# Fitting a two-helix minibinder to a DUF3883 domain

A protein surface that mixes hydrophobic and polar groups sets a difficult chemical problem. A binder gains by covering the hydrophobic parts, but any polar group it buries along the way gives up water and needs a new partner. The target here, a DUF3883 domain-containing protein from Allomuricauda, offers such a surface: a strand near its N-terminus, a short loop and neighboring helices, with isoleucines and aromatic rings among threonines and acidic residues.

Target sequence: MKTIDFILTTDQFEHLEKAYPKKGNNADIGKKAVQIAKYYFNSIYENPKFEYNIDGVDLIVYSPNDRLEYEVKGTEDSGVAFHKLKVSSTNVHNKLVNGLTLLRICSIGNHTVQLHFMQYGEDFLLEPEARWTVKRVNAR

Starting binder, 64 residues: HEHLPPEQAARLIRQARQVLRQLRQEAAQDSGADAERRARLRAAQIEAIRELFQKYGLPFDPNQ

In silico complex, binder last:
């Protein structure tokens, strides 16, 4: 997998902590991850544009020469933490299997973070998790 | 040392310079009841950058 180390500026770090404060839950980790990705792409492209949440794709990056699509997953862990990675829908599963890049952003909460660009088959596999729905008796 | 493409090395050096400059400016202006805690946090960030540079064999100058 391609791994990028990224150093947040003091202003970027303070913005993340102010805009997405930790309140006992990890509710804002995904939002921090998308914002960190944007900081990274702004550091390597001149005037990139972004779109979000289109047809099951978390982040779309428009550079002068490309249109790049990502599923974005954040963690406070310093490693990829595969056991914490879940795919929420069949649509996203199918896109990942067909080449959508999984962008794993690690060490969220620190000034130095890692971006892992991961491909299905090379860097991760997807396994179904069995789930049972509890239905009400006499709900007819 | 771990592999680092030249364009990524240049980016890290530029980013580290910016952060280290900001940390020096903050340290020079810092006073008050919680200054020791903030100084420890700044030192930890400088050390994290130093460790990252050592990982890739990059020259580290915290005053650059």
């Amino acid at each position: 997998m391609k791994t990028i180390d990224f150093i947040l500026t003091t202003d970027q770090f303070e913005h993340l902590e102010k805009a997405y404060p930790k309140k006992g839950n990890n509710a804002d980790i995904g939002k921090k991850a998308v914002q960190i990705a944007k900081y990274y792409f702004n550091s390597i492209y001149e005037n990139p544009k972004f779109e979000y949440n289109i047809d099951g794709v978390d982040l779309i990056v428009y550079s002068p020469n490309d249109r790049l699509e990502y599923e974005v997953k954040g963690t406070e862990d310093s490693g990829v933490a595969f056991h914490k990675l879940k795919v929420s829908s069949t649509n996203v599963h199918n896109k990942l299997v067909n080449g959508l890049t999984l962008l794993r952003i690690c060490s969220i909460g620190n000034h130095t973070v890692q971006l892992h660009f991961m491909q299905y088959g090379e860097d991760f596999l997807l396994e179904p998790e069995a789930r049972w729905t509890v239905k009400r008796v006499n709900a007819r | 040392h771990e592999h680092l493409p030249p364009e990524q090395a240049a980016r890290l050096i530029r980013q580290a310079r910016q952060v280290l400059r900001q940390l020096r400016q903050e340290a020079a202006q810092d006073s008050g009841a919680d200054a020791e805690r903030r100084a420890r946090l700044r030192a930890a960030q400088i050390e994290a950058i130093r460790e990252l540079f050592q990982k890739y064999g990059l020259p580290f100058d915290p005053n650059q």

All structures here are computer models of the binder with its target, and all binding outcomes are predicted from them rather than measured.

At the start, helix 1 of the binder runs along the target from I4 to T10, with binder Q15 hydrogen-bonding to the backbone of target I7. Helix 2 brings L52, K55 and Y56 to target D5, and Q45 to target H111. Each step is made on, and compared with, the best design so far, called the working design.

## Step 1: Q8M, R14T, Y56H

The binder takes Q8M and R14T in helix 1 and Y56H in helix 2. The variant is inferior by the score.

The model cannot place it on the target with confidence. Beforehand, binder Q8 rests on target I4, R14 has no lasting contact, and Y56 lies against target D5 and hydrogen-bonds to it. A shorter histidine may not reach that carboxylate, but three simultaneous changes leave the cause open. The starting binder remains the working design.

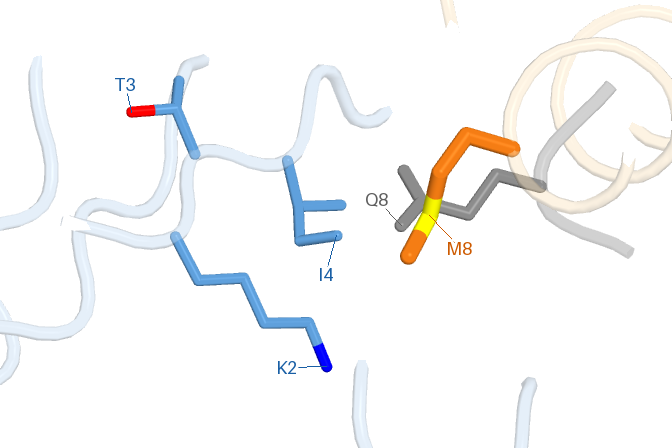
Q8M is shown near target K2, T3 and I4, with the old side chain in gray, the new one in orange and target residues in blue. Only one of the repeated predictions is pictured each time, with dashes for its possible hydrogen bonds; only those that persist from model to model count as bonds in the text.

## Step 2: R11F

R11F, a single change in helix 1, comes out ahead in the prediction.

The arginine offers a hydrogen bond to the backbone of target D5. The phenylalanine instead settles against target I4, F6, Y40, S43 and I44, a largely hydrophobic patch where strand meets helix. Covering that patch probably outweighs both the lost bond and a lost contact between binder L12 and target D5. F11 enters the working design.

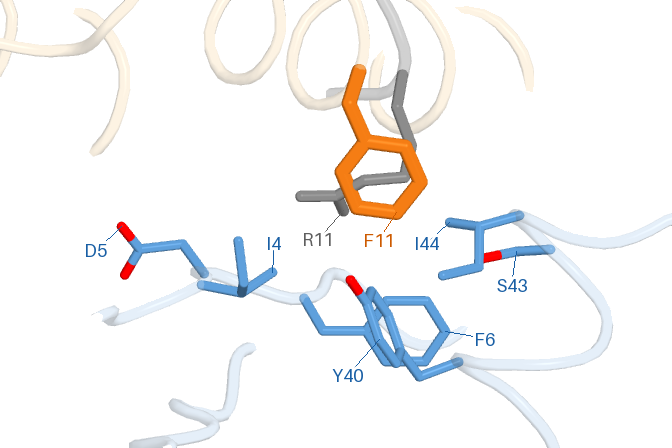
R11F is shown with target I4, D5, F6, Y40, S43 and I44.

## Step 3: Q22K

Farther along helix 1, Q22K gives a design that is superior by the score.

In the working design, Q22 only grazes target T9, T10 and D11, whereas the positively charged lysine forms a salt bridge with D11. Helix 2 also engages: binder R37 pairs with target E14, and binder L41 meets target F13 and E14. Binder F11, V19 and L52 lose touch with target F6, T9 and I7, respectively. The benefit may therefore come from a resettled interface as well as from the lysine's charge. K22 is kept.

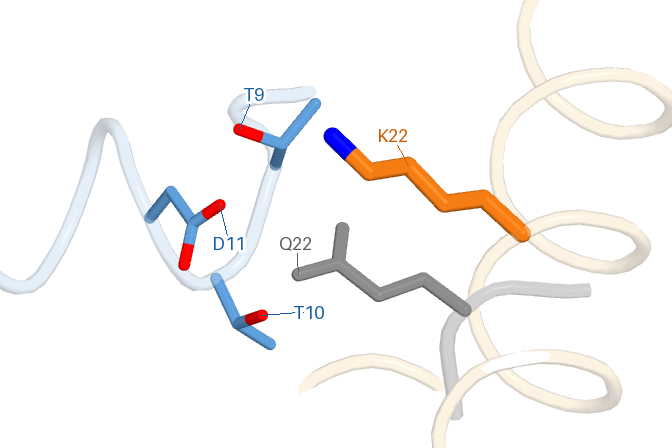
Q22K is shown beside target T9, T10 and D11.

## Step 4: F11H, V19I, Q45N

With F11H and V19I in helix 1 and Q45N in helix 2, the variant comes out about level in the prediction.

Histidine holds none of the phenylalanine's contacts with target I4, Y40 and I44. The larger I19 adds target T9 to its contact with I7, and binder L52 regains I7. N45 stays on target H111, touches T10 and moves its backbone hydrogen bond from target L8 to T10. Gains and losses may cancel, so this does not show that the phenylalanine is dispensable. None of the changes is adopted.

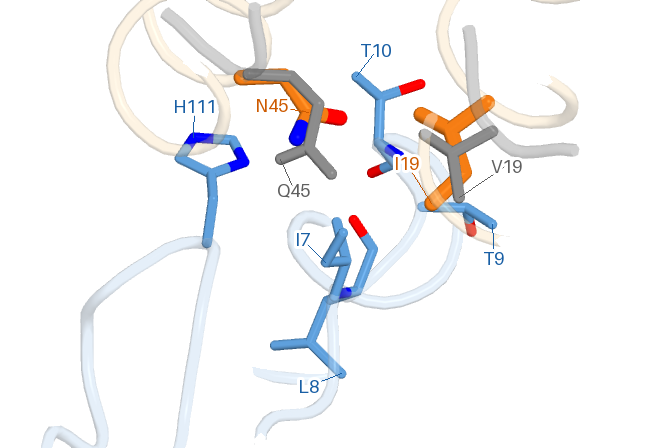
Q45N and V19I are shown with target I7, L8, T9, T10 and H111.

## Step 5: F11R

F11R restores the original arginine in helix 1, and the result falls behind in the prediction.

The hydrogen bond to the target D5 backbone returns, but the packing on I4, Y40 and I44 disappears, and binder Q15 loses its own bond to the D5 backbone. Tested in both directions, the comparison supports a hydrophobic ring over a charged chain here. F11 stays.

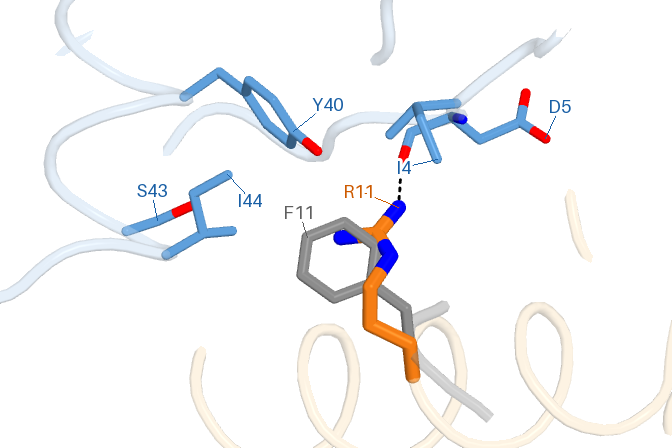
F11R is shown with target I4, D5, Y40, S43 and I44.

## Step 6: Q15W, Q45Y, I49R

Q15W in helix 1 accompanies Q45Y and I49R in helix 2. By the score, this variant is far inferior.

No reliable docked arrangement emerges. In the working design, Q15 bonds to the backbone of target D5 and I7 and lies over F6 and I7, Q45 bonds to the target L8 backbone and touches H111, and I49 rests on target I7. Two bulky rings and a charge might crowd this closely fitted region, though no one change can be blamed. All three are dropped.

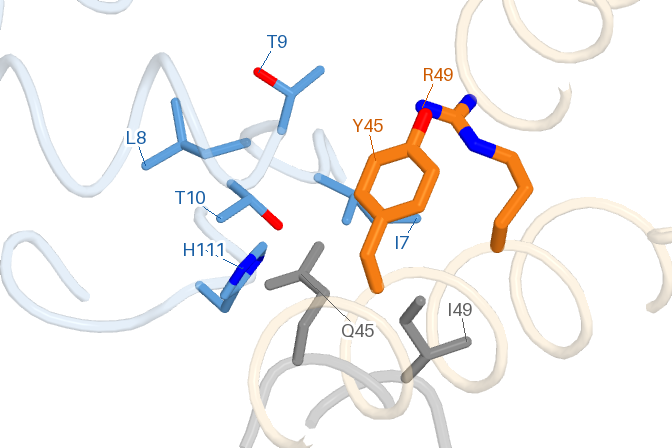
Q45Y and I49R are shown near target I7, L8, T9, T10 and H111.

## Step 7: L41N, R42Q, L52T

Three changes in helix 2, L41N, R42Q and L52T, leave the binder behind in the prediction.

L41 covers parts of target T10, F13, E14 and H111, while asparagine offers only a hydrogen bond to E14. Position 42 loses a faint contact with target T10. T52 keeps the leucine's neighbors, target D5 and T112, and binder K55 gains a salt bridge with D5. Lost packing at position 41 is a plausible cause, but it is not isolated here. The working design is unchanged.

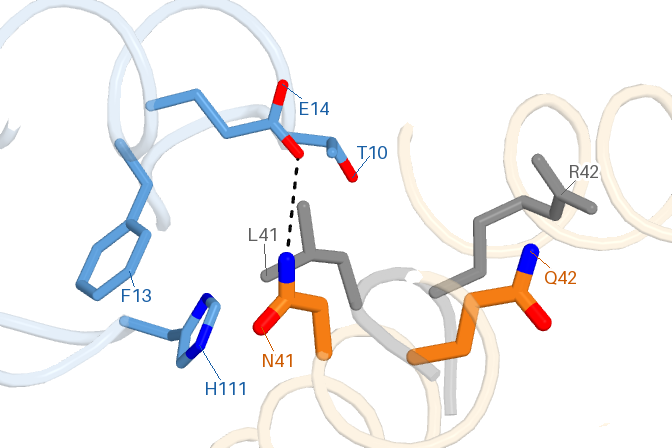
L41N and R42Q are shown with target T10, F13, E14 and H111.

## Step 8: Q15V, L23H, E26S

Helix 1 receives Q15V, L23H and E26S, and the design comes out far behind in the prediction.

Some effects look helpful: H23 turns a glancing contact with target T10 into a hydrogen bond, and S26 removes a negative charge near target D11. Valine at 15, however, touches only target I7, and its side chain cannot make the glutamine's hydrogen bonds to the strand backbone. Binder V19 also shifts from target I7 to T9, while F11 regains target F6. The missing backbone bonds are the likeliest explanation, although the changes are not separated. The set is discarded.

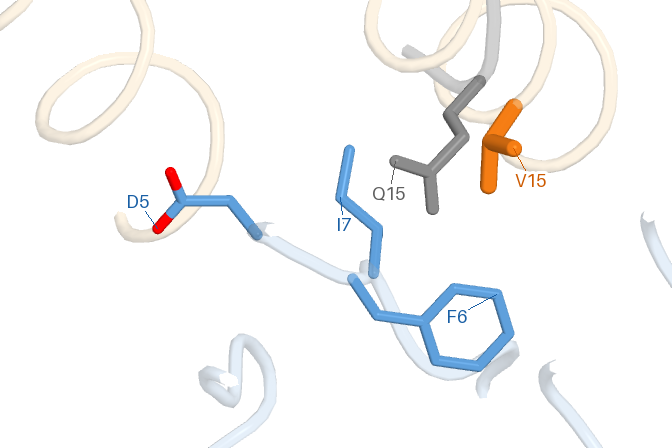
Q15V is shown against target D5, F6 and I7.

## Step 9: Y56I

On its own, Y56I in helix 2 is far inferior by the score.

Tyrosine both packs against target D5 and hydrogen-bonds to it. Isoleucine is shorter and has no hydroxyl, and with it the model finds no convincing placement for the binder. This single change suggests that the tyrosine is an anchor, through its ring, its hydroxyl or both. It also offers a possible explanation for step 1. Y56 is retained.

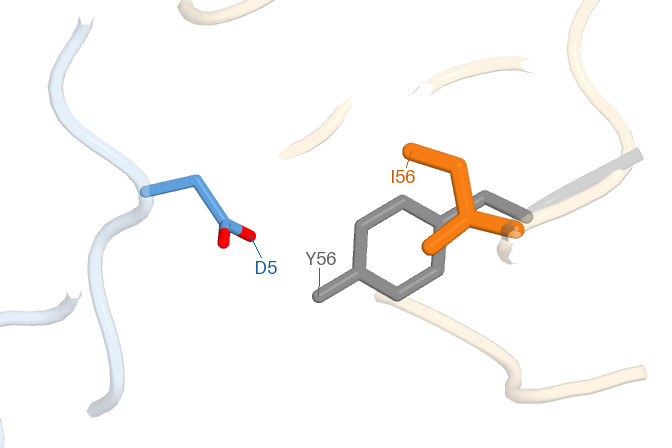
Y56I is shown beside target D5, with the variant overlaid on the earlier design's pose.

## Step 10: L41A

Trimming a helix 2 leucine with L41A puts the design behind in the prediction.

Alanine keeps no steady contact with target T10, F13, E14 or H111, and the salt bridge between binder R37 and target E14 goes too. Together with the asparagine of step 7, this suggests that position 41 needs nonpolar bulk, which may also steady the nearby charge pair. L41 stays in place.

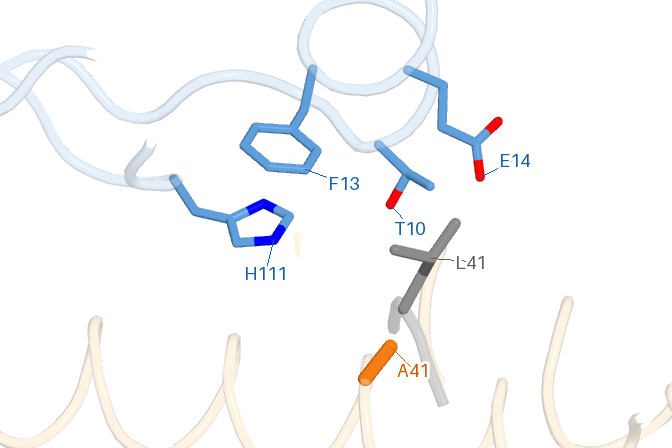
L41A is shown with target T10, F13, E14 and H111.

## Step 11: L52Y

The score rates L52Y, in helix 2, far inferior to the working design.

Leucine fits against target D5 and T112, but with tyrosine the binding arrangement becomes uncertain. Since the smaller threonine keeps both contacts in step 7, the likely problem is too little room for a large ring. L52 is kept.

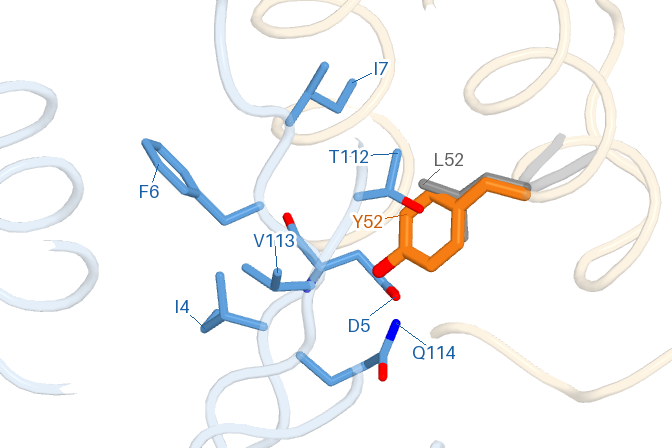
L52Y is overlaid on the earlier design's pose, among target I4, D5, F6, I7, T112, V113 and Q114.

## Step 12: L52I, Y56E

Pairing L52I with Y56E in helix 2 sends the binder far behind in the prediction.

Both original residues contact target D5, and without them the model has no trustworthy fit. Glutamate removes the tyrosine's ring and hydroxyl and would bring a negative charge toward the aspartate. Losing Y56 could be enough, as in step 9, so little can be concluded about isoleucine at 52. Neither change is carried forward.

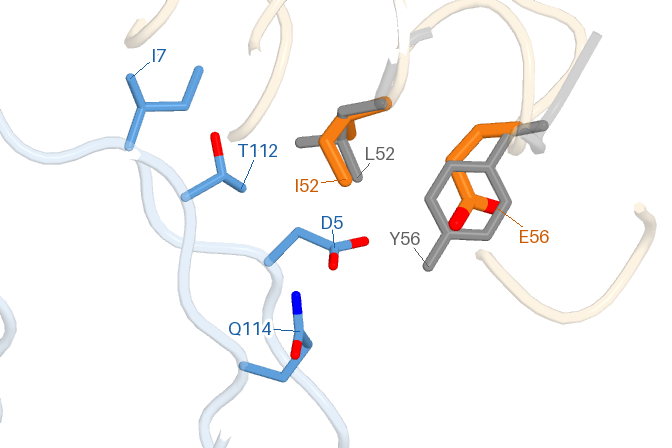
L52I and Y56E are shown with target D5, I7, T112 and Q114.

## Step 13: R37Y

R37Y in helix 2 is roughly tied with the working design by the score.

The arginine's salt bridge with target E14 becomes a hydrogen bond from tyrosine to the same residue. A neutral donor apparently serves about as well as a positive charge here. With no clear gain, R37 remains.

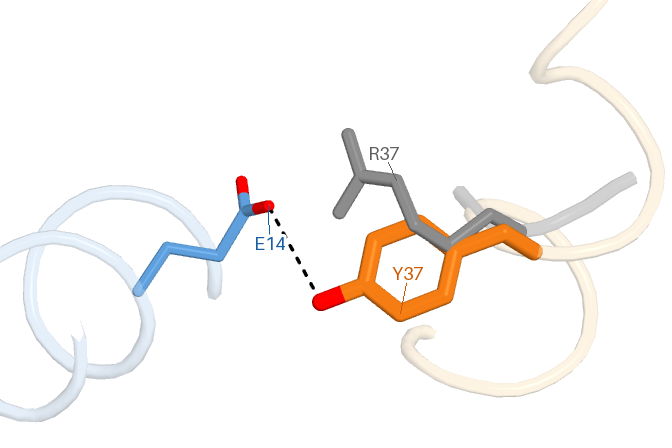
R37Y is shown next to target E14.

## Step 14: Q15N, Q45M

Together, Q15N in helix 1 and Q45M in helix 2 prove superior by the score.

The shorter asparagine gives up the bond to the target D5 backbone but keeps the one to I7, along with packing on F6 and I7. Methionine trades a bond to the target L8 backbone for contact with T9 and T10, while staying on H111. Elsewhere, binder F11 regains target F6, E26 hydrogen-bonds to target T10, and A48 meets target H111. Closer packing may repay the lost bonds, though the credit cannot be divided between the changes. Both join the working design.

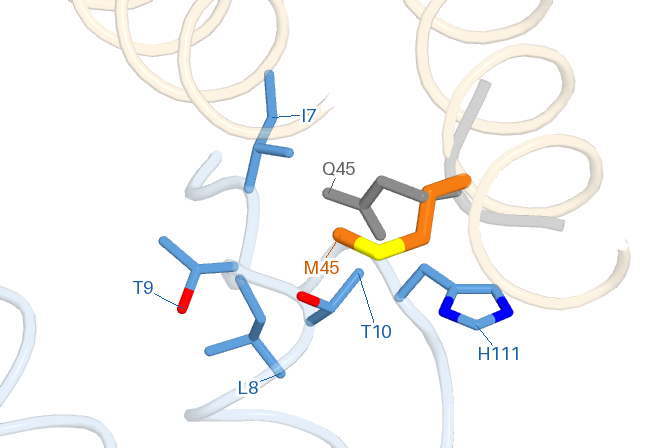
Q45M is shown with target I7, L8, T9, T10 and H111.

## Step 15: E51Q, Q54R

E51Q and Q54R, both in helix 2, come out essentially even in the prediction.

Neither position engages the target steadily, before or after. Binder L41 exchanges target T10 for H111, and A44 and A48 lose H111. Making this part of the binder more positive has no evident benefit, perhaps because it has no target partner. The working design stands.

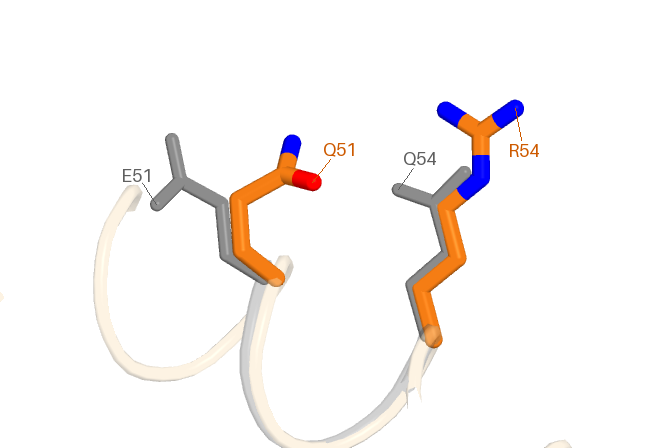
E51Q and Q54R are shown, with no target residue near enough to be drawn.

## Step 16: H3Y, K22Q, L23A

H3Y in the N-terminal loop is combined with K22Q and L23A in helix 1. This design comes out ahead in the prediction.

Position 3 has no steady target contact in either form. By now K22 has lost its salt bridge and merely brushes target T9, whereas the restored glutamine packs on T9 and hydrogen-bonds to target D11. A23 gives up a marginal contact with target T10, and binder V19 regains T9.

Against this, binder M45 loses target T9, A44 and A48 lose target H111, and R37 nears the like-charged target K18. The contacts do not fully explain the gain, but comparison with step 3 suggests that the preferred residue at 22 depends on its surroundings. All three changes are kept.

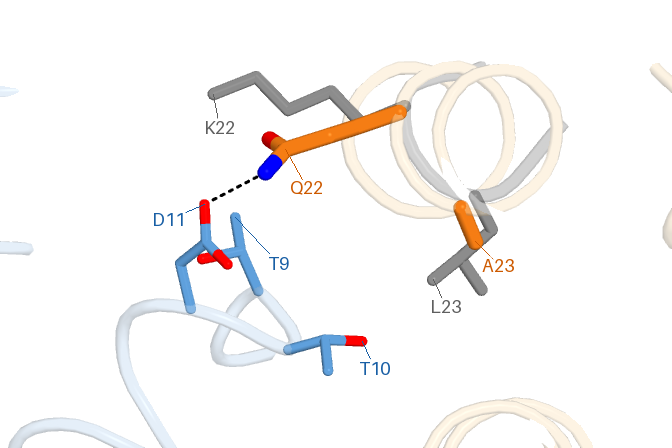
K22Q and L23A are shown with target T9, T10 and D11.

## The resulting design

The design from step 16 is the best overall. It is far superior to the start by the score, and its interface is predicted with confidence. It carries H3Y, R11F, Q15N, L23A and Q45M, with position 22 back at glutamine.

Final binder: HEYLPPEQAAFLIRNARQVLRQARQEAAQDSGADAERRARLRAAMIEAIRELFQKYGLPFDPNQ

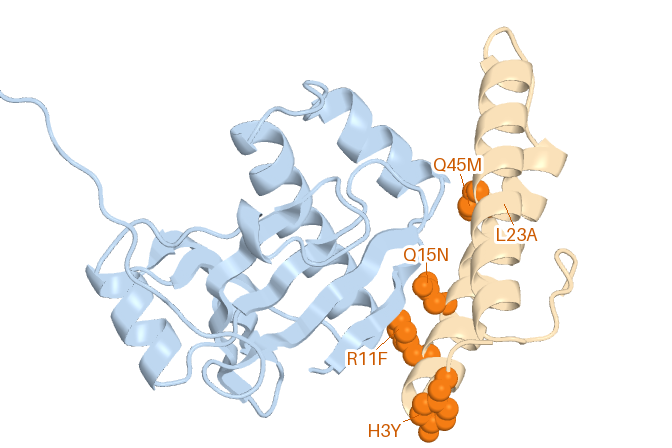
The whole final complex is shown with the target in pale blue, the binder in pale orange and side chains that differ from the start as orange spheres.

## What this target wants from a binder

The predictions favor hydrophobic packing along the target strand, with polar groups where they have a definite partner. The clearest support is for binder F11 on target I4, F6, Y40 and I44, a leucine at 41 against target F13 and E14, and Y56 bonded to target D5. Binder L52 suits the space by target D5 and T112, while L12, V19 and I49 cover target I7.

Evidence from combined changes favors a small amide at binder position 15 that bonds to the target I7 backbone, and methionine at 45 against target H111. Positions 22 and 37 appear more flexible: lysine or glutamine can reach target D11, depending on context, and arginine or tyrosine can pair with target E14.

The predictions argue against replacing Y56, shrinking L41, returning arginine to 11 or putting a large ring at 52. Less certainly, they disfavor giving up the amide at 15 or crowding positions 15, 45 and 49 with bulky residues.